Researcher: The target is a YgiT-type zinc finger domain-containing protein from Syntrophobacterales, possibly just one domain of it.

Target sequence: MCFHQKVRCVCGKEEAYIFHKDNILPEEVVIEVFCPECSNRAEWNPEEMIRDGGWIIHYDMEIAEYFFKQKKISYRLTPEFIFDKEYCSWYGLSPHDIEENRRLSEEIAGIKHASLRDYYEAFRKRRIERVKELQKQGFRKAMDPH

Starting antibody Fv, numbered sequentially along each chain: VH: EVQLVESGGGLVQPGGSLRLSCAASEFTISKYAMSWVRQAPGKGLEWVSVIFRRGGTFYADSVKGRFTISRDNSKNTLYLQMNSLRAEDTGVYYCARLDDFLMAYWGQGTLVTVSS VL: DIQMTQSPSSLSASVGDRVTITCQASQDNGVDVNWYQQKPGKAPKLLIFDDSKLQTGVPSRFSASGSGTDFTFTISSLQPEDIATYYCHQFHDYSETFGQGTRLEIK

Predicted starting complex, target first:
Amino acid sequence: MCFHQKVRCVCGKEEAYIFHKDNILPEEVVIEVFCPECSNRAEWNPEEMIRDGGWIIHYDMEIAEYFFKQKKISYRLTPEFIFDKEYCSWYGLSPHDIEENRRLSEEIAGIKHASLRDYYEAFRKRRIERVKELQKQGFRKAMDPH
Amino acid sequence: EVQLVESGGGLVQPGGSLRLSCAASEFTISKYAMSWVRQAPGKGLEWVSVIFRRGGTFYADSVKGRFTISRDNSKNTLYLQMNSLRAEDTGVYYCARLDDFLMAYWGQGTLVTVSS
Amino acid sequence: DIQMTQSPSSLSASVGDRVTITCQASQDNGVDVNWYQQKPGKAPKLLIFDDSKLQTGVPSRFSASGSGTDFTFTISSLQPEDIATYYCHQFHDYSETFGQGTRLEIK
């Protein structure tokens, strides 16, 4: 069981992890994603797409409306609403943060045996630095963790 | 004037396969979500499957893994590929066009009989 | 896994009678109920959607109401052309569910 999906960019070379808050929307709501290298290939449509840190998510708004109708949500449904309310957005962080967190965990694994305090402090410090870098790159999730 | 015409029904043995077709006229099939609904003899309606405009598909649990909904936009035709058929799949199969997620237009149905 | 149970399973009434059909959902998911009519040998026809809204061209003698798990469909003055089986219908998660149907006959 997984609360997120792995999605490849249309180029096949880049991957992203997309979070589906509370399973309200199914995986099928994501038609495709475009990595920063491929984002200029997208035929931009603000009615169906969200742009974040050079990445684009293309939503199936018909499927989104179908599932939101079942929940009797009366909001005007937009790509921004879906993304910003985390019903279908990056896994809390930017598309490559899951891999970065994995690499950090491996890099500092030895510290954990010596001091759990130092281990968590190293992790926290790297994450703060990473969030600042993502903010500079324009990732909206890095700017608004809630 | 919207018309939906199902075809491809018939007699088939358990474990066999059939492909149902639904020819659409007076509208472009790719611009609407489309569904299949079946009705066993003397029984009520049972939803089978839906395909949304951009190709997302969903299935009833009773047919998941055995049936595949699809369409050919060049022929303006919806399909239901039915594999591993069982006696319980016997019934009249209707296609329907969804307007605002409601099955507003229906075909006349095609009969599928699964028996040995 | 919502089940829709209609009552009665069949009903016989005279022209001009008020007819009431009920539909009970096994759980309250806050989801709207739709009503379909199927005349003998014909495909189903949408009559009422989103609990109480009449589809275009549907006579005003048809109405519906309800909330939670209990829904009611009414024909205020039965006409001969109303001979049909009536189904309630609801979306739920990745699927759609029909009630088992109520067969309506004219005496």

Modeller: All structures and effects discussed here come from comparing computed models, and none has been measured.

Researcher: The first step is H:F52K+H:F101D, both in the heavy chain. What happens?

Modeller: The calculation strongly disfavors it. Originally, H:F52 in CDR-H2 rests against the target's E62, I63 and Y66, and H:F101 in CDR-H3 against its E62, E65, Y66 and K69, all helical residues. The variant has no reliable pose. Swapping rings for charges probably sacrifices packing, though neither substitution can be blamed individually.

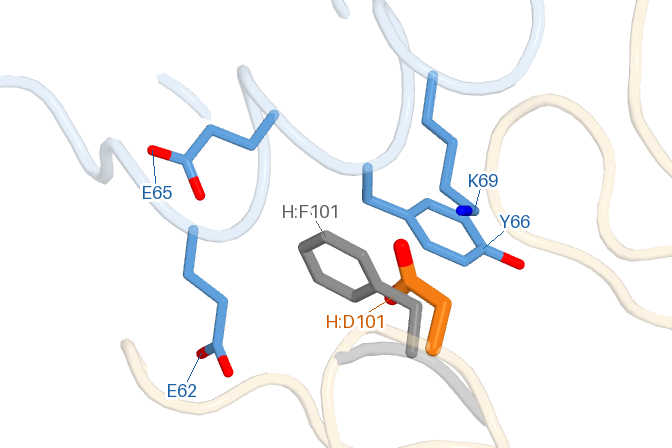
H:F101D laid onto the earlier design's pose near E62, E65, Y66 and K69, with the old side chain gray, the new one orange and target residues blue. Throughout, dashed lines are the polar contacts of just the one model drawn; some don't hold up in repeat predictions, and the text doesn't count them.

Researcher: What about L:H92F+L:S95T, in the light chain's CDR-L3?

Modeller: That pair is predicted to diminish binding sharply. L:H92 only grazes the target's Q70, and L:S95 has no consistent partner. The variant cannot be placed with confidence, and such sparse contacts don't explain why.

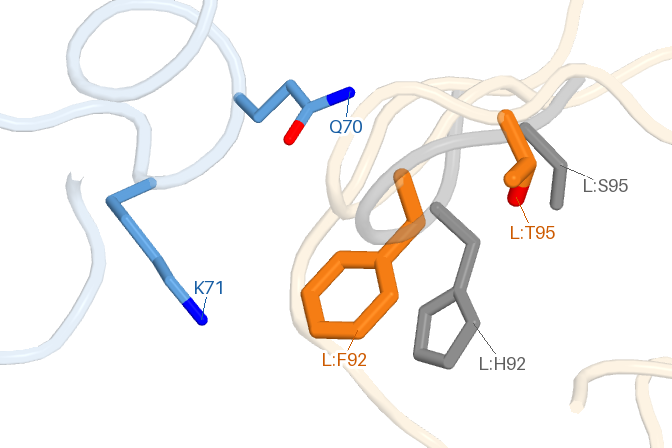
L:H92F+L:S95T with the target's Q70 and K71.

Researcher: And H:G56S+L:N29F?

Modeller: It is heavily disfavored by the calculation, with no dependable pose. H:G56 in CDR-H2 just brushes the target's I63, and L:N29 in CDR-L1 its Q70. Glycine permits unusual backbone angles, so loop shape could be involved, but the contacts offer no answer.

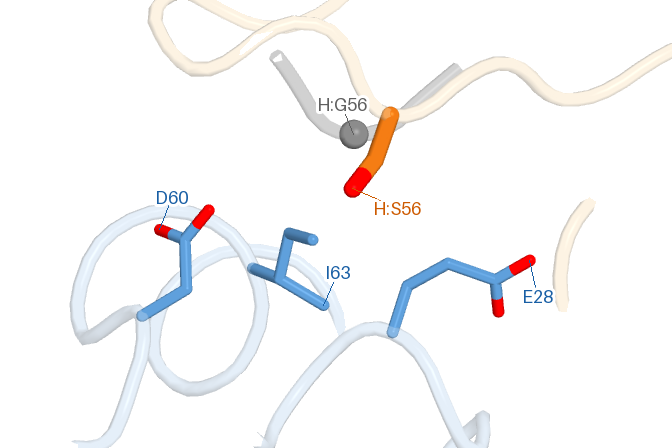
H:G56S with the target's E28, D60 and I63.

Researcher: How does H:R53E+H:F58H fare, in CDR-H2?

Modeller: A large loss of binding is predicted. H:R53 lies against the target's E62, forming a salt bridge and a backbone hydrogen bond, while H:F58 covers its P26, E28, I63 and F67. The new pose is uncertain. Glutamate could repel E62, and histidine may be too polar for that largely hydrophobic patch.

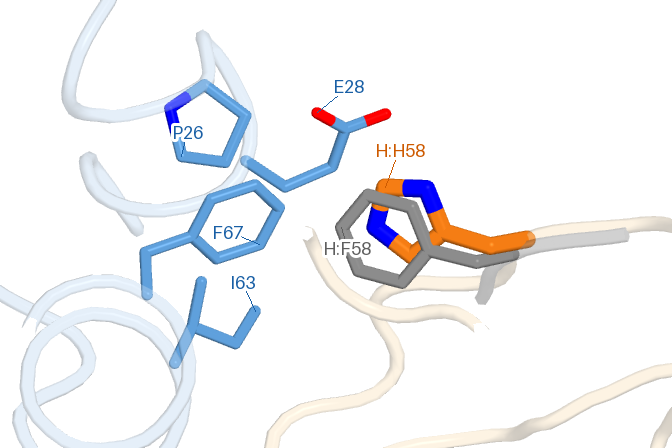
H:F58H laid onto the earlier design's pose, with the target's P26, E28, I63 and F67.

Researcher: What does H:R54H do, in the same loop?

Modeller: It is predicted to diminish binding greatly, leaving no trustworthy pose. H:R54 stretches along the target's I31 and D60 and makes a salt bridge with E48. Histidine is shorter and mostly neutral, so it presumably cannot maintain that bridge.

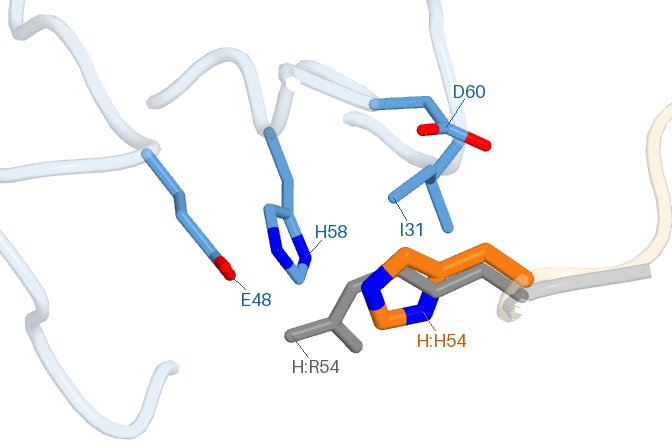
H:R54H with the target's I31, E48, H58 and D60.

Researcher: And H:R53Y?

Modeller: The calculation disfavors it by a wide margin, and the placement is again unreliable. Tyrosine can pack and hydrogen bond, but cannot replace arginine's salt bridge to the target's E62. Together with the glutamate variant, this suggests that the position needs a positive charge.

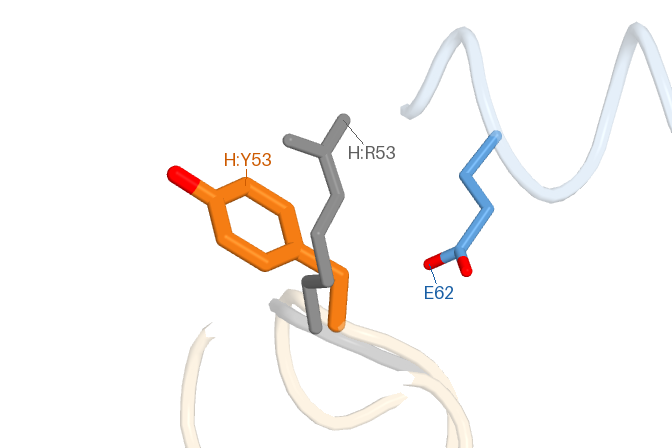
H:R53Y with the target's E62.

Researcher: What comes of H:F52V+H:R54F?

Modeller: Predicted binding falls steeply, so the starting design remains the current lead. With no convincing pose, I can only infer that valine covers less of the target's E62, I63 and Y66, while phenylalanine forfeits the bridge to E48. Either could be responsible.

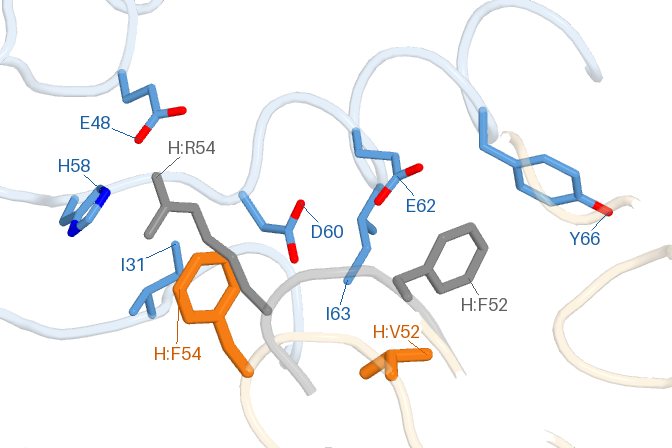
H:F52V+H:R54F with the target's I31, E48, H58, D60, E62, I63 and Y66.

Researcher: How about L:F91M+L:E96Q, in CDR-L3?

Modeller: This pair is favored by the calculation and becomes the current lead. L:F91 sits against the target's Y66 and Q70, and methionine keeps these while also reaching K69. The hydrogen bond from L:E96 to Y66 fades to a slight touch with glutamine, but H:D100 gains a backbone hydrogen bond to K69. A flexible side chain may fit the helix better, or shedding a negative charge may help. Their contributions cannot be separated.

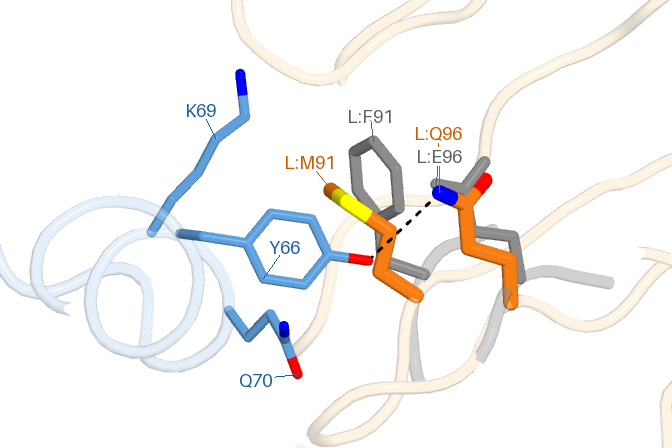
L:F91M+L:E96Q with the target's Y66, K69 and Q70.

Researcher: On that background, what does H:R54K do?

Modeller: It is predicted to boost binding and is carried forward. Like arginine, lysine runs along the target's I31 and D60 and forms a salt bridge with E48. Unlike histidine or phenylalanine, it keeps a positive charge on a long, flexible chain, which this acidic spot appears to need. The unchanged contacts don't explain its advantage over arginine.

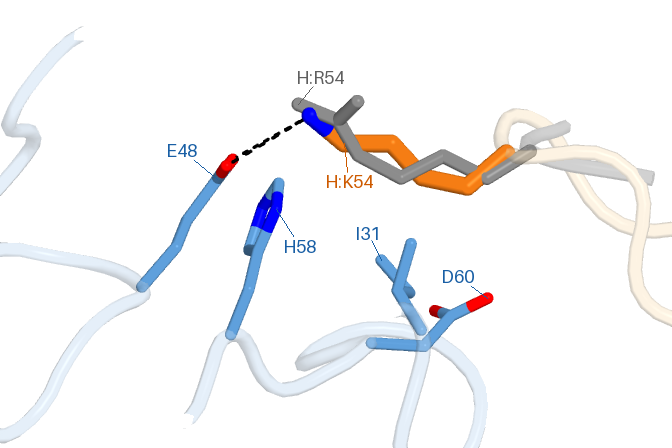
H:R54K with the target's I31, E48, H58 and D60.

Researcher: What about L:G30D, in CDR-L1?

Modeller: The calculation disfavors it. Glycine makes a backbone hydrogen bond to K72, in a target loop. Aspartate exchanges that for packing and a salt bridge with the same lysine. Since L:D32 already pairs with K72, another acid may add too little to offset the lost bond.

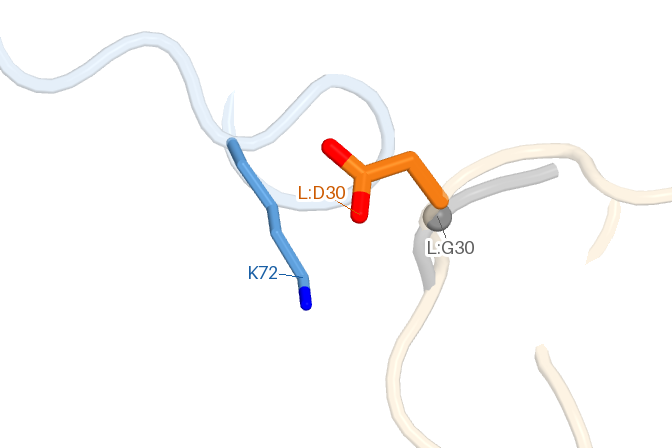
L:G30D with the target's K72.

Researcher: And L:H92R?

Modeller: It is predicted to diminish binding relative to the current lead. Arginine, like histidine, only skims the target's Q70. Elsewhere, L:D32 gains packing against K72, and L:D51 a salt bridge to it. These contacts don't account for the decline, and they show that extra interactions need not mean a better design.

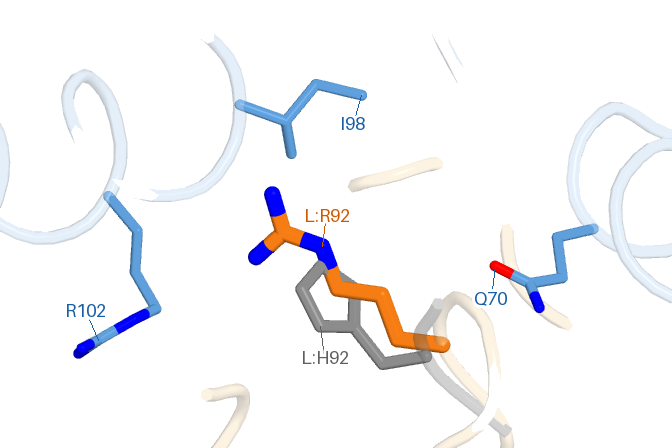
L:H92R, with the old binder laid onto the new pose, and the target's Q70, I98 and R102.

Researcher: What is the effect of L:Y94K, in CDR-L3?

Modeller: The calculation favors it, making it the current lead. Tyrosine leans on the target's F67, whereas lysine forms a salt bridge with E28. L:Q96 also gains a hydrogen bond to Y66, although H:F58 loses its contact with P26. Giving E28 a charged partner plausibly outweighs the lost packing.

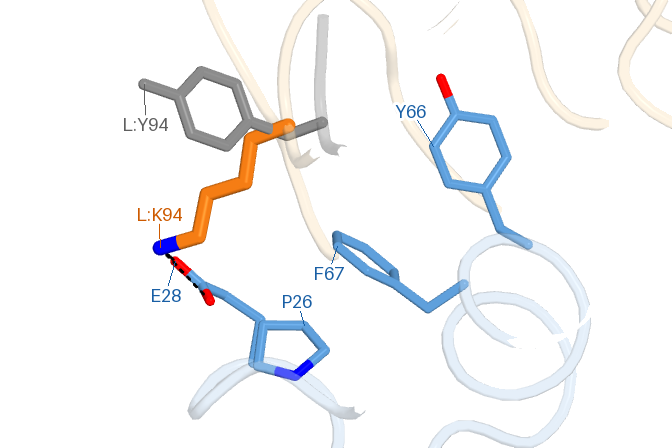
L:Y94K with the target's P26, E28, Y66 and F67.

Researcher: How does H:F101Y+L:V31F compare?

Modeller: Binding is predicted to diminish. In the current lead, H:F101 lies on the target's E62, E65 and Y66. Tyrosine keeps these, reaches K69 and hydrogen bonds to E65. In CDR-L1, phenylalanine retains the contact of L:V31 with Q70 and extends to K71. The added bulk might carry a cost, but the contacts reveal no cause and single out neither substitution.

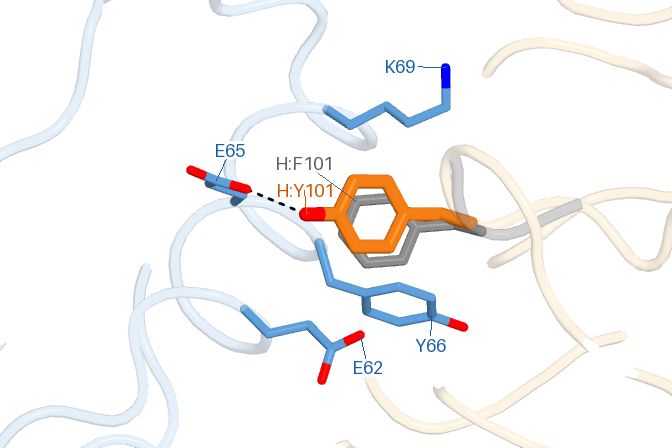
H:F101Y with the target's E62, E65, Y66 and K69.

Researcher: And H:F101L+L:D93F?

Modeller: That combination is disfavored by the calculation. Leucine keeps the target's E65 and Y66 and reaches K69, but lets go of E62. In CDR-L3, phenylalanine preserves the backbone hydrogen bond from L:D93 to Q70 and adds packing on F67. Meanwhile H:F58 loses I63, and L:G30 loses its bond to K72. The pair may shift the fit enough to loosen contacts elsewhere.

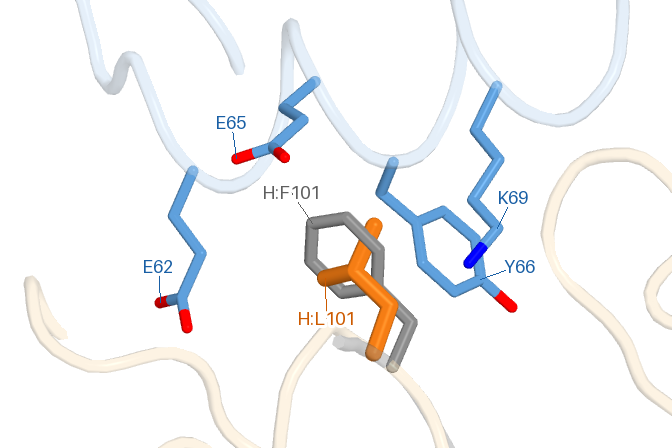
H:F101L with the target's E62, E65, Y66 and K69.

Researcher: What does H:F58L do?

Modeller: It is predicted to diminish binding, so the current lead stands. Phenylalanine spans the target's E28, I63 and F67. Leucine keeps F67 and picks up Y66 but gives up E28 and I63, and L:M91 loses K69. Considering the histidine variant too, this patch seems to prefer a broad, nonpolar ring.

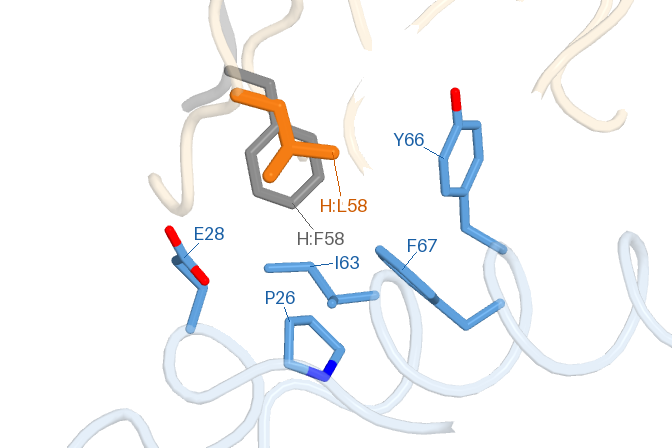
H:F58L with the target's P26, E28, I63, Y66 and F67.

Researcher: Which design comes out best overall?

Modeller: The one carrying H:R54K+L:F91M+L:E96Q+L:Y94K. It is strongly favored over the start by the calculation, and its interface is modelled with confidence.

Its sequence: VH: EVQLVESGGGLVQPGGSLRLSCAASEFTISKYAMSWVRQAPGKGLEWVSVIFRKGGTFYADSVKGRFTISRDNSKNTLYLQMNSLRAEDTGVYYCARLDDFLMAYWGQGTLVTVSS VL: DIQMTQSPSSLSASVGDRVTITCQASQDNGVDVNWYQQKPGKAPKLLIFDDSKLQTGVPSRFSASGSGTDFTFTISSLQPEDIATYYCHQMHDKSQTFGQGTRLEIK

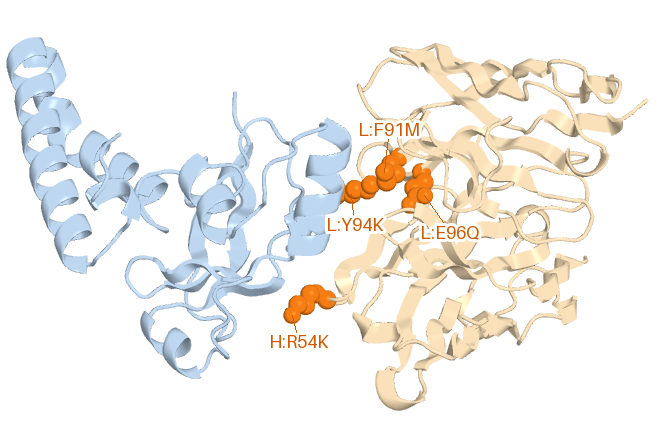
The final complex, with the target pale blue, the binder pale orange and side chains that differ from the start as orange spheres.

Researcher: So what does this target want from a binder?

Modeller: The predictions favor nonpolar packing along the target's helix from E62 to Q70, surrounded by complementary charges. H:F52, H:F58 and H:F101 supply rings, supported by L:M91 and L:V31, while L:Q96 hydrogen bonds to Y66. Long, positive side chains meet the target's acids: H:R53 at E62, H:K54 at E48 and L:K94 at E28. In turn, L:D50 and L:D32 pair with the target's K69 and K72, and L:G30 and L:D93 make backbone hydrogen bonds to K72 and Q70.

The predictions argue against removing the positive charge at H:R53 or H:K54, shrinking H:F58, and adding bulk at L:G30 or L:H92. Keeping H:F52 and H:F101 also looks prudent, although their replacements appear only alongside other substitutions.